Target, a DUF6252 family protein from Pedobacter (possibly a single domain of it): NGEVWLPKGGLLDQKLDLTYDPTYAGGSFGIFANRLLSSEDKMKLSIGLTGVNKTGTYYFNNNGVIYRNSKSDCYYFENRIVSGSLTITKLDLINKFISGTFEFKLEKSGCPIINATQGRFDLKIE

Starting binder, a nanobody: QVQLVESGGGLVQAGGSLRLSCAASGLTYNFYLEGWFRQAPGKEREFVAAIDKSGDTDYADSVKGRFTISRDNSKNTQYLQMNSLKPEDTAVYYCAAQTFSPDAPNDFFLYWGQGTQVTVSS

In silico complex, binder last:
């Protein structure tokens, strides 16, 4: 597996699933990351974009990032993105390899601010 | 367009059980995340349970140990088994599914059903 951004230096990178279909929606791209430290300490992150057909920076809209940490009832879905982007630094369709970085900020009233910086991925497309 | 249809809601006495179903149609891609949310009168919609593409589950603290989410891929249907129901579980329950949509930019789209009422009497 490739490297996965963690909001804090977790001991285990658990599971990352990356999808990319260059023939759909102008290039559909998704990242699903799970970090499992214990049955009661899970992190789930879902990132999605369309129009991804070349290297460059893409900005998230309302549903482009969904985040959950199981230690709270704070679930960041639907219109929680304050800012965020994902940058594709390598898009190699011959070797089926995608690399890049991401960052985002999520806010929900009554919940902690989620501020992801220095996110990165470097994965082979299946 | 993706359409989600819930069923299985109703009136039940405290301590009872219900099983909700959410059938999906019109999908272009496999679901990446599926789940249940609920909304009680005067409250914001809150998370109940989710199951991801790999089958890993997650639950709100208030329902852990009582509710179980599952998925039958052959029927494109997810289920929420609700046991040991309490009056505070009374709400409209919505299923949701995250998948790509050709019609929306930046399109991890969270689709919603119309909702099914669950009422738990004391």
């Amino acid at each position: 597996n490739g490297e996965v951004w963690l909001p804090k230096g977790g001991l285990l990178d658990q599971k990352l699933d990356l999808t990319y279909d260059p023939t759909y929606a102008g290039g559909s791209f998704g990242i699903f990351a799970n970090r499992l430290l214990s049955s009661e300490d899970k992190m789930k992150l879902s990132i999605g974009l369309t129009g991804v057909n070349k290297t460059g920076t893409y900005y998230f809209n309302n549903n482009g990032v969904i985040y959950r940490n199981s230690k709270s009832d704070c679930y960041y879905f639907e219109n929680r993105i304050v800012s965020g982007s994902l940058t594709i630094t390598k898009l190699d369709l011959i070797n089926k390899f995608i690399s890049g970085t991401f960052e985002f900020k999520l806010e929900k009233s009554g919940c902690p601010i989620i501020n992801a910086t220095q996110g990165r991925f470097d994965l082979k497309i299946e | 367009q993706v359409q989600l249809v819930e069923s299985g809601g109703g009136l039940v006495q405290a301590g009872g059980s219900l099983r909700l179903s959410c059938a999906a149609s019109g999908l272009t891609y496999n679901f990446y995340l599926e789940g249940w949310f609920r909304q009680a009168p005067g409250k914001e919609r809150e998370f109940v349970a989710a199951i991801d593409k790999s089958g890993d589950t997650d639950y709100a603290d208030s329902v852990k140990g009582r509710f179980t989410i599952s998925r039958d891929n052959s029927k494109n249907t997810q289920y929420l088994q609700m046991n040991s129901l309490k009056p505070e579980d009374t709400a409209v329950y919505y299923c949701a599914a995250q998948t790509f949509s050709p019609d929306a930019p930046n399109d991890f789209f969270l689709y919603w059903g119309q909702g099914t009422q669950v009422t738990v009497s004391s």

The site lies across the target's strands and adjoining loops. It offers aromatic and hydrophobic side chains (Tyr24, Phe32, Ile66, Tyr75, Phe77), a stretch of small residues around Gly48 and Thr50, and a basic patch (Lys42, Lys44, Arg68). Nanobody residues are numbered sequentially along the chain, not by an antibody scheme. All structures and binding effects here are computed, not measured, and may be mistaken.

Q: What happens when the starting binder takes Tyr32Asp + Phe108Tyr, in CDR1 and CDR3?

A: The design ranks worse. Both original rings pack against the target's Phe32, and Phe108 also covers its Gly30 and Gly48. The variant has no reliable pose, so its contacts cannot be read. Adding a charge and a hydroxyl at a nonpolar surface may be costly, but their effects cannot be separated.

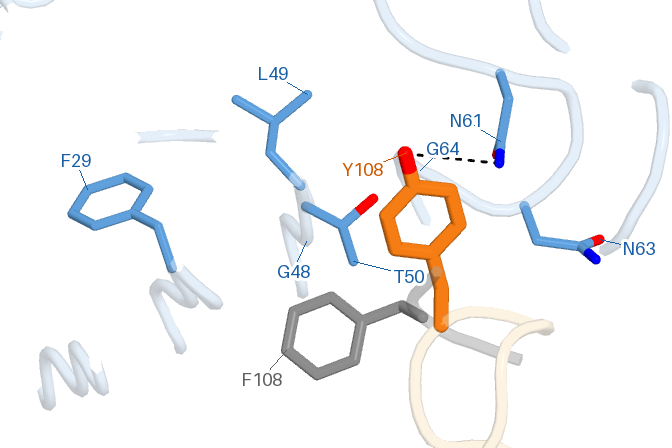
Phe108Tyr near target Gly48, Thr50 and Asn63, with the old side chain gray, the new one orange and target residues blue. In every panel, a dashed line is a polar contact in that particular model; some don't hold up in repeat predictions, and the text doesn't count them.

Q: How does Asp52Glu + Tyr59Arg, both in CDR2, compare with the start?

A: The ranking is about the same. The longer Glu52 keeps the salt bridge to target Lys44 and reaches Arg68, but gives up a hydrogen bond to Asn34. Position 59 loses its faint contact with Arg68, and the binder's Thr57 loses a backbone bond to Lys42. Gains and losses may cancel.

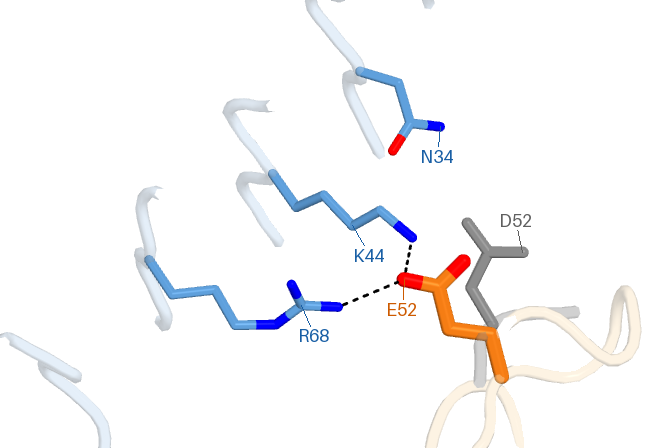
Asp52Glu with target Asn34, Lys44 and Arg68.

Q: What about Tyr29Ile in CDR1 + Pro102Val in CDR3?

A: Predicted affinity is essentially unchanged. Ile29 rests on target Tyr24, where Tyr29 had no lasting contact, while Val102 drops the packing that proline made on that same ring. One nonpolar contact seems to replace another, and the start remains the current lead.

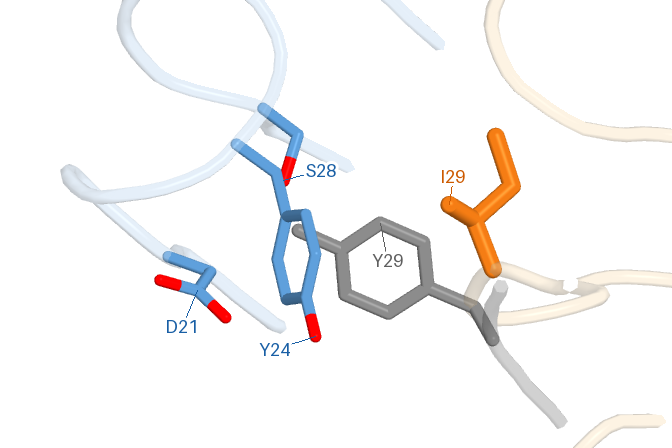
Tyr29Ile with target Asp21, Tyr24 and Ser28.

Q: How does the CDR3 pair Gln98Tyr + Asp107Thr fare?

A: It ranks level with the start. Gln98 hydrogen-bonds to target Ser46 and lies against Ile66. Tyrosine keeps the Ile66 contact but bonds to the backbone of Asn63 instead, packing there too. Position 107 only grazes the target either way.

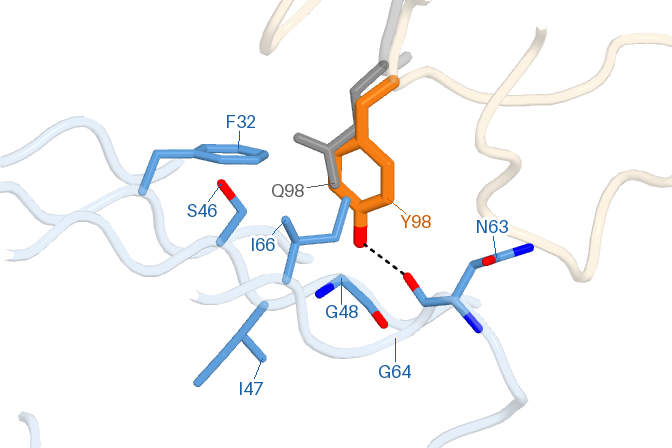
Gln98Tyr with target Ser46, Asn63 and Ile66.

Q: What comes of Tyr32Phe in CDR1 + Asp107Gly in CDR3?

A: The modelled interface improves greatly, and this becomes the current lead. The binder's ring at 32, now without a hydroxyl, still packs on target Phe32. Gly107 makes a backbone hydrogen bond to Thr50, which aspartate merely brushed. The binder's Phe108 spreads onto Ser46 and Asn63, although the bonds from Asp52 to Asn34 and Gln98 to Ser46 disappear. Glycine may let the loop settle closer, but this round isolates neither substitution.

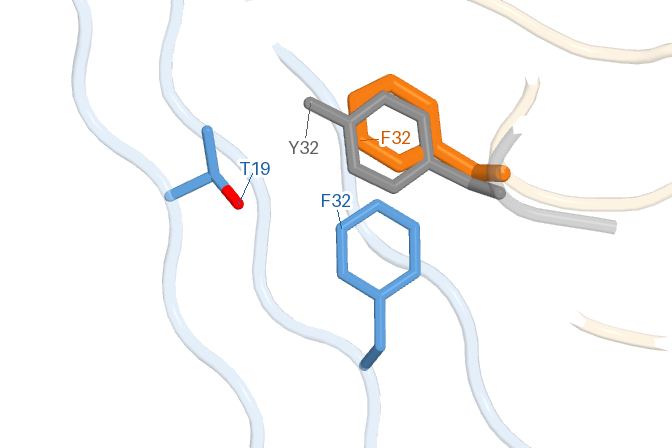
Tyr32Phe with target Thr19 and Phe32.

Q: With that pair carried forward, what does Ala104Phe + Pro105Leu do in CDR3?

A: Predicted affinity is lower. Ala104 nestles against target Thr50, whereas phenylalanine hardly reaches it, and Leu105 only skims Asn61. The binder shifts, and its Tyr29 and Phe100 leave target Tyr24. New contacts with Thr19 and Arg80 apparently fail to compensate. The added bulk may prevent the loop from lying close.

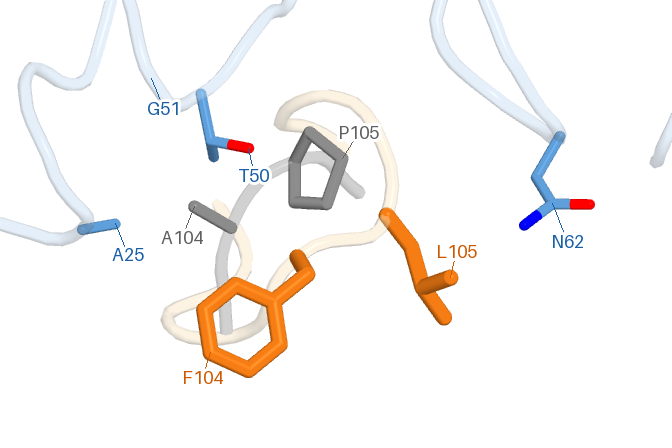
Ala104Phe + Pro105Leu with target Ala25, Thr50 and Gly51.

Q: What follows from Phe108Leu alone, in CDR3?

A: The modelled interface deteriorates. Phenylalanine covers target Phe32, Ser46, Ile47, Gly48, Asn63 and Gly64, while leucine retains just the stretch from Ser46 to Gly48. Glycines leave the target's backbone exposed, and a broad, flat ring probably covers that surface better than a branched chain.

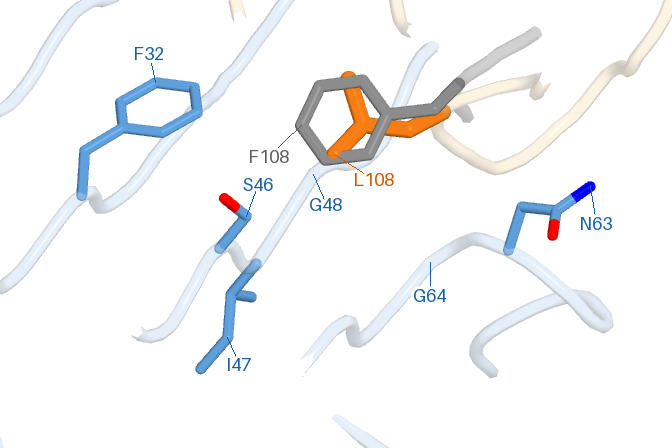
Phe108Leu with target Phe32, Ser46, Gly48 and Asn63.

Q: And Pro105Gly, in the same loop?

A: It ranks better and is carried forward as the current lead. Proline only brushes target Thr50 and Asn61, but glycine hydrogen-bonds to Thr50, including backbone to backbone. The binder's Asp103 adds a backbone bond to Thr50, and its Asp58 gains salt bridges to Lys42 and Lys44. Glycine supplies the amide hydrogen and flexibility that proline lacks, which likely lets the loop pair with the target.

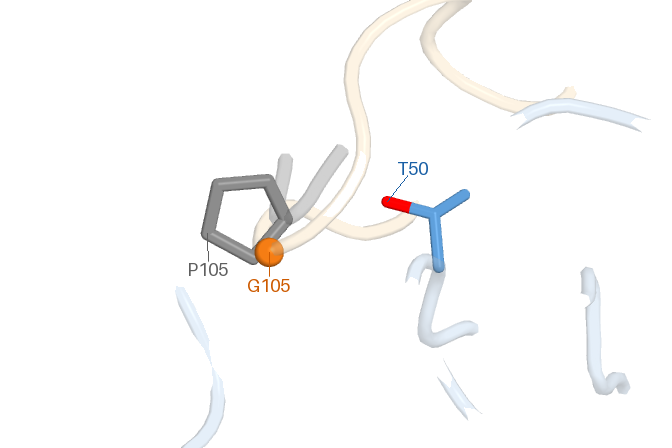
Pro105Gly with target Thr50.

Q: How does this lead respond to Asp103Trp + Gly105Lys in CDR3?

A: Predicted affinity is far lower. Both positions lose their bonds to target Thr50. Trp103 finds no stable partner, and the backbone of Lys105 bonds to Asn61 instead. The binder's Thr28 and Tyr29 also lose contacts with Tyr24 and Asp21. The larger side chains probably disturb the loop's shape, though either could be responsible.

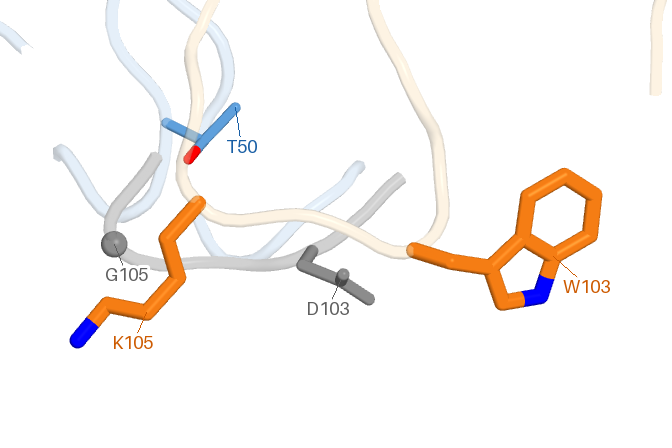
Asp103Trp + Gly105Lys with target Thr50.

Q: What is the effect of Asp56Ser in CDR2 + Asp103Lys in CDR3?

A: This variant ranks worse. Asp56 forms salt bridges with target Lys42 and Lys44, while serine offers only a hydrogen bond to Lys44. Lys103 preserves the backbone bond to Thr50, but the same CDR1 contacts are lost again. Removing an acid from the basic patch is a plausible cause, though not an isolated one.

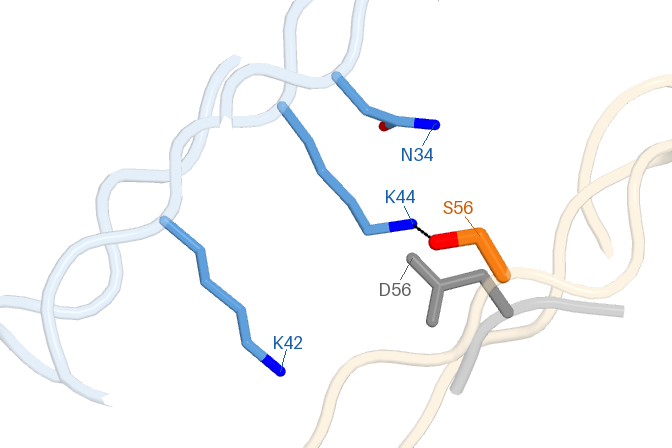
Asp56Ser with target Asn34, Lys42 and Lys44.

Q: What does Asn106Gly do in CDR3?

A: The modelled interface deteriorates sharply. Asn106 bonds through its backbone to target Thr50. Glycine pairs with Leu49 instead, the pose moves, and CDR1 loses its hold on Tyr24 and Asp21. Asparagine may help set the loop's shape, even though its bonds to Thr50 use the main chain.

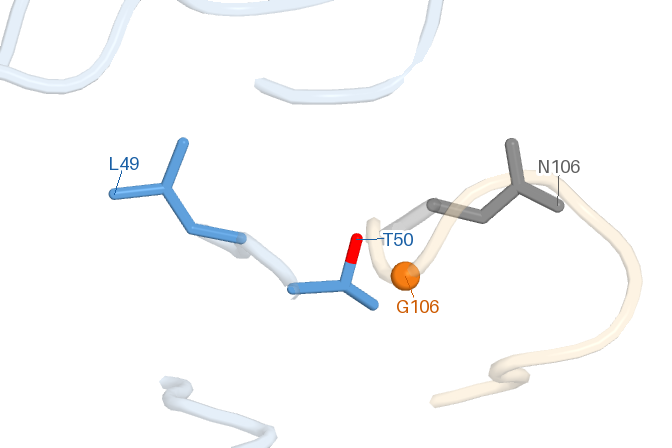
Asn106Gly with target Leu49 and Thr50, the old binder laid onto the new pose.

Q: And Asn106His?

A: Histidine also ranks far worse than the current lead. Its backbone bonds to target Asn61 in place of Thr50, and the binder's Asp58 loses its bridge to Lys42. Both a smaller and a larger residue forfeit the Thr50 pairing, suggesting that asparagine's particular size and polarity suit this spot.

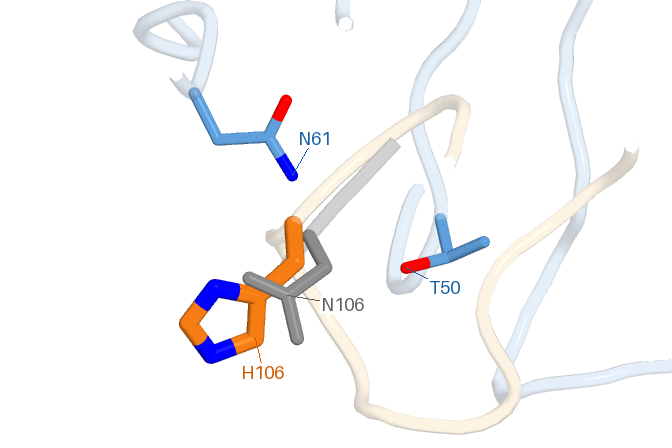
Asn106His with target Thr50 and Asn61.

Q: How does Gln98Val + Leu110Tyr, at opposite ends of CDR3, turn out?

A: Predicted affinity is higher, making this the current lead. Val98 keeps glutamine's contact with target Ile66 and adds Phe77. Where leucine touched Phe77, Tyr110 also packs on Asn63, Ile66 and Glu78, and hydrogen-bonds to the Phe77 backbone. The binder's Phe32 and Leu33 join this cluster. Fuller burial of the hydrophobic patch probably explains the pair's gain. The Thr28 and Tyr29 contacts vanish here too, so they seem dispensable.

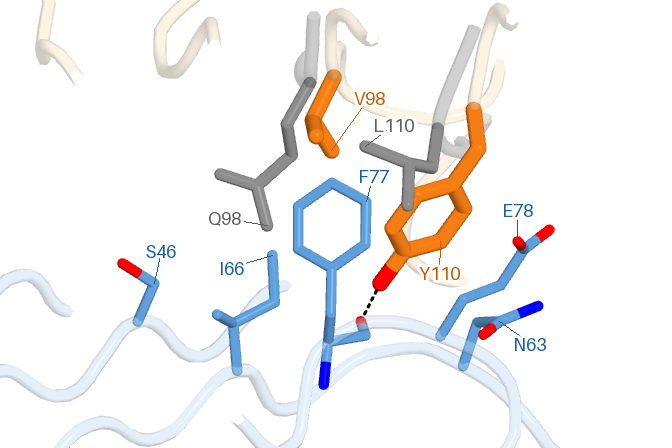
Gln98Val + Leu110Tyr with target Asn63, Ile66, Phe77 and Glu78.

Q: What does Ala104Pro in CDR3 bring to this lead?

A: The ranking hardly moves, and alanine stays. Alanine now lightly touches target Ala25, Gly26, Thr50 and Gly51, while proline packs on Ala25. Either compact residue appears to fit.

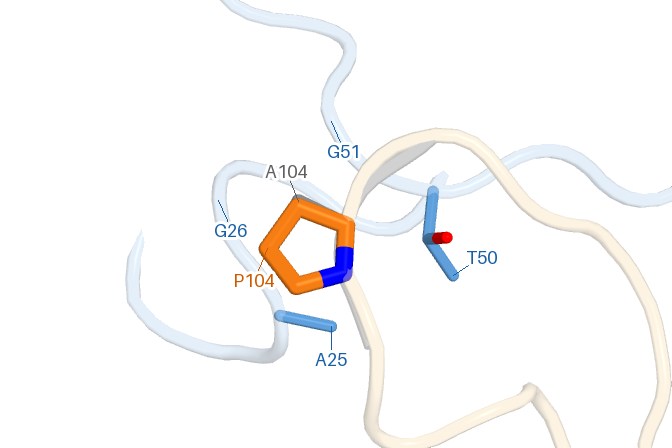
Ala104Pro with target Ala25, Gly26, Thr50 and Gly51.

Q: What about Lys53Arg in CDR2 + Asp103Arg in CDR3?

A: Predicted affinity holds about steady, so neither is kept. Neither residue at 53 has a persistent target contact, and Arg103 retains the backbone bond to target Thr50. Position 103 thus seems to tolerate positive charge, which points toward Asp56Ser as the costlier half of the earlier pair.

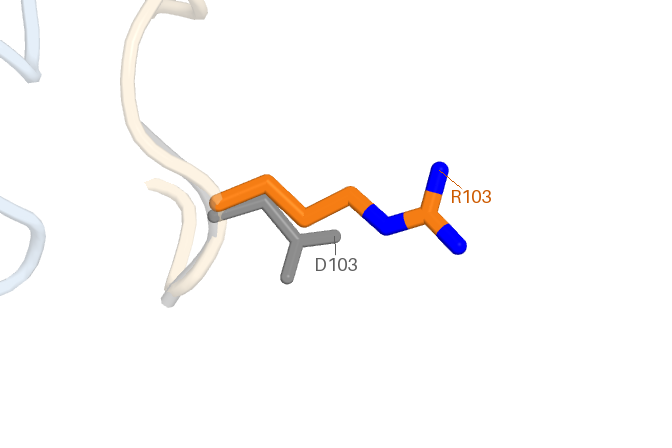
Asp103Arg, with no target residue close enough to be drawn.

The best design carries Tyr32Phe + Gln98Val + Pro105Gly + Asp107Gly + Leu110Tyr. It ranks far better than the start, and its interface is predicted with confidence.

Final sequence: QVQLVESGGGLVQAGGSLRLSCAASGLTYNFFLEGWFRQAPGKEREFVAAIDKSGDTDYADSVKGRFTISRDNSKNTQYLQMNSLKPEDTAVYYCAAVTFSPDAGNGFFYYWGQGTQVTVSS

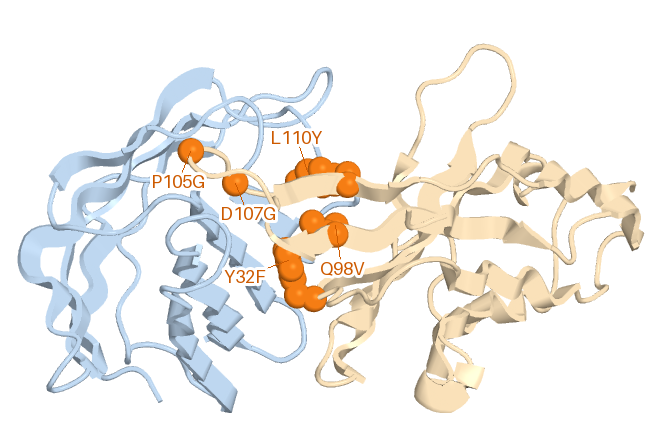
The final complex, with the target pale blue, the binder pale orange and the side chains that differ from the start as orange spheres.

For this target, the predictions favor a CDR3 whose backbone lies against Thr50, with a compact residue at binder position 104, glycine at 105 and asparagine at 106. Glycine at 107 and phenylalanine at 32 are favored as a pair. The binder's Phe100 and Phe108 supply flat rings for the surface around target Gly48. Its Val98 and Tyr110, supported by Phe32, Leu33, Phe37 and Trp112, cover the hydrophobic patch at Ile66 and Phe77. Acids at binder positions 52, 56 and 58 complement target Lys44 and Arg68.

The predictions argue against bulky residues across binder positions 104 and 105, replacing Asn106 or shrinking Phe108. With less certainty, since these changes came in pairs, they also disfavor removing the charge at 56 and making the rings at 32 and 108 give way to aspartate and tyrosine.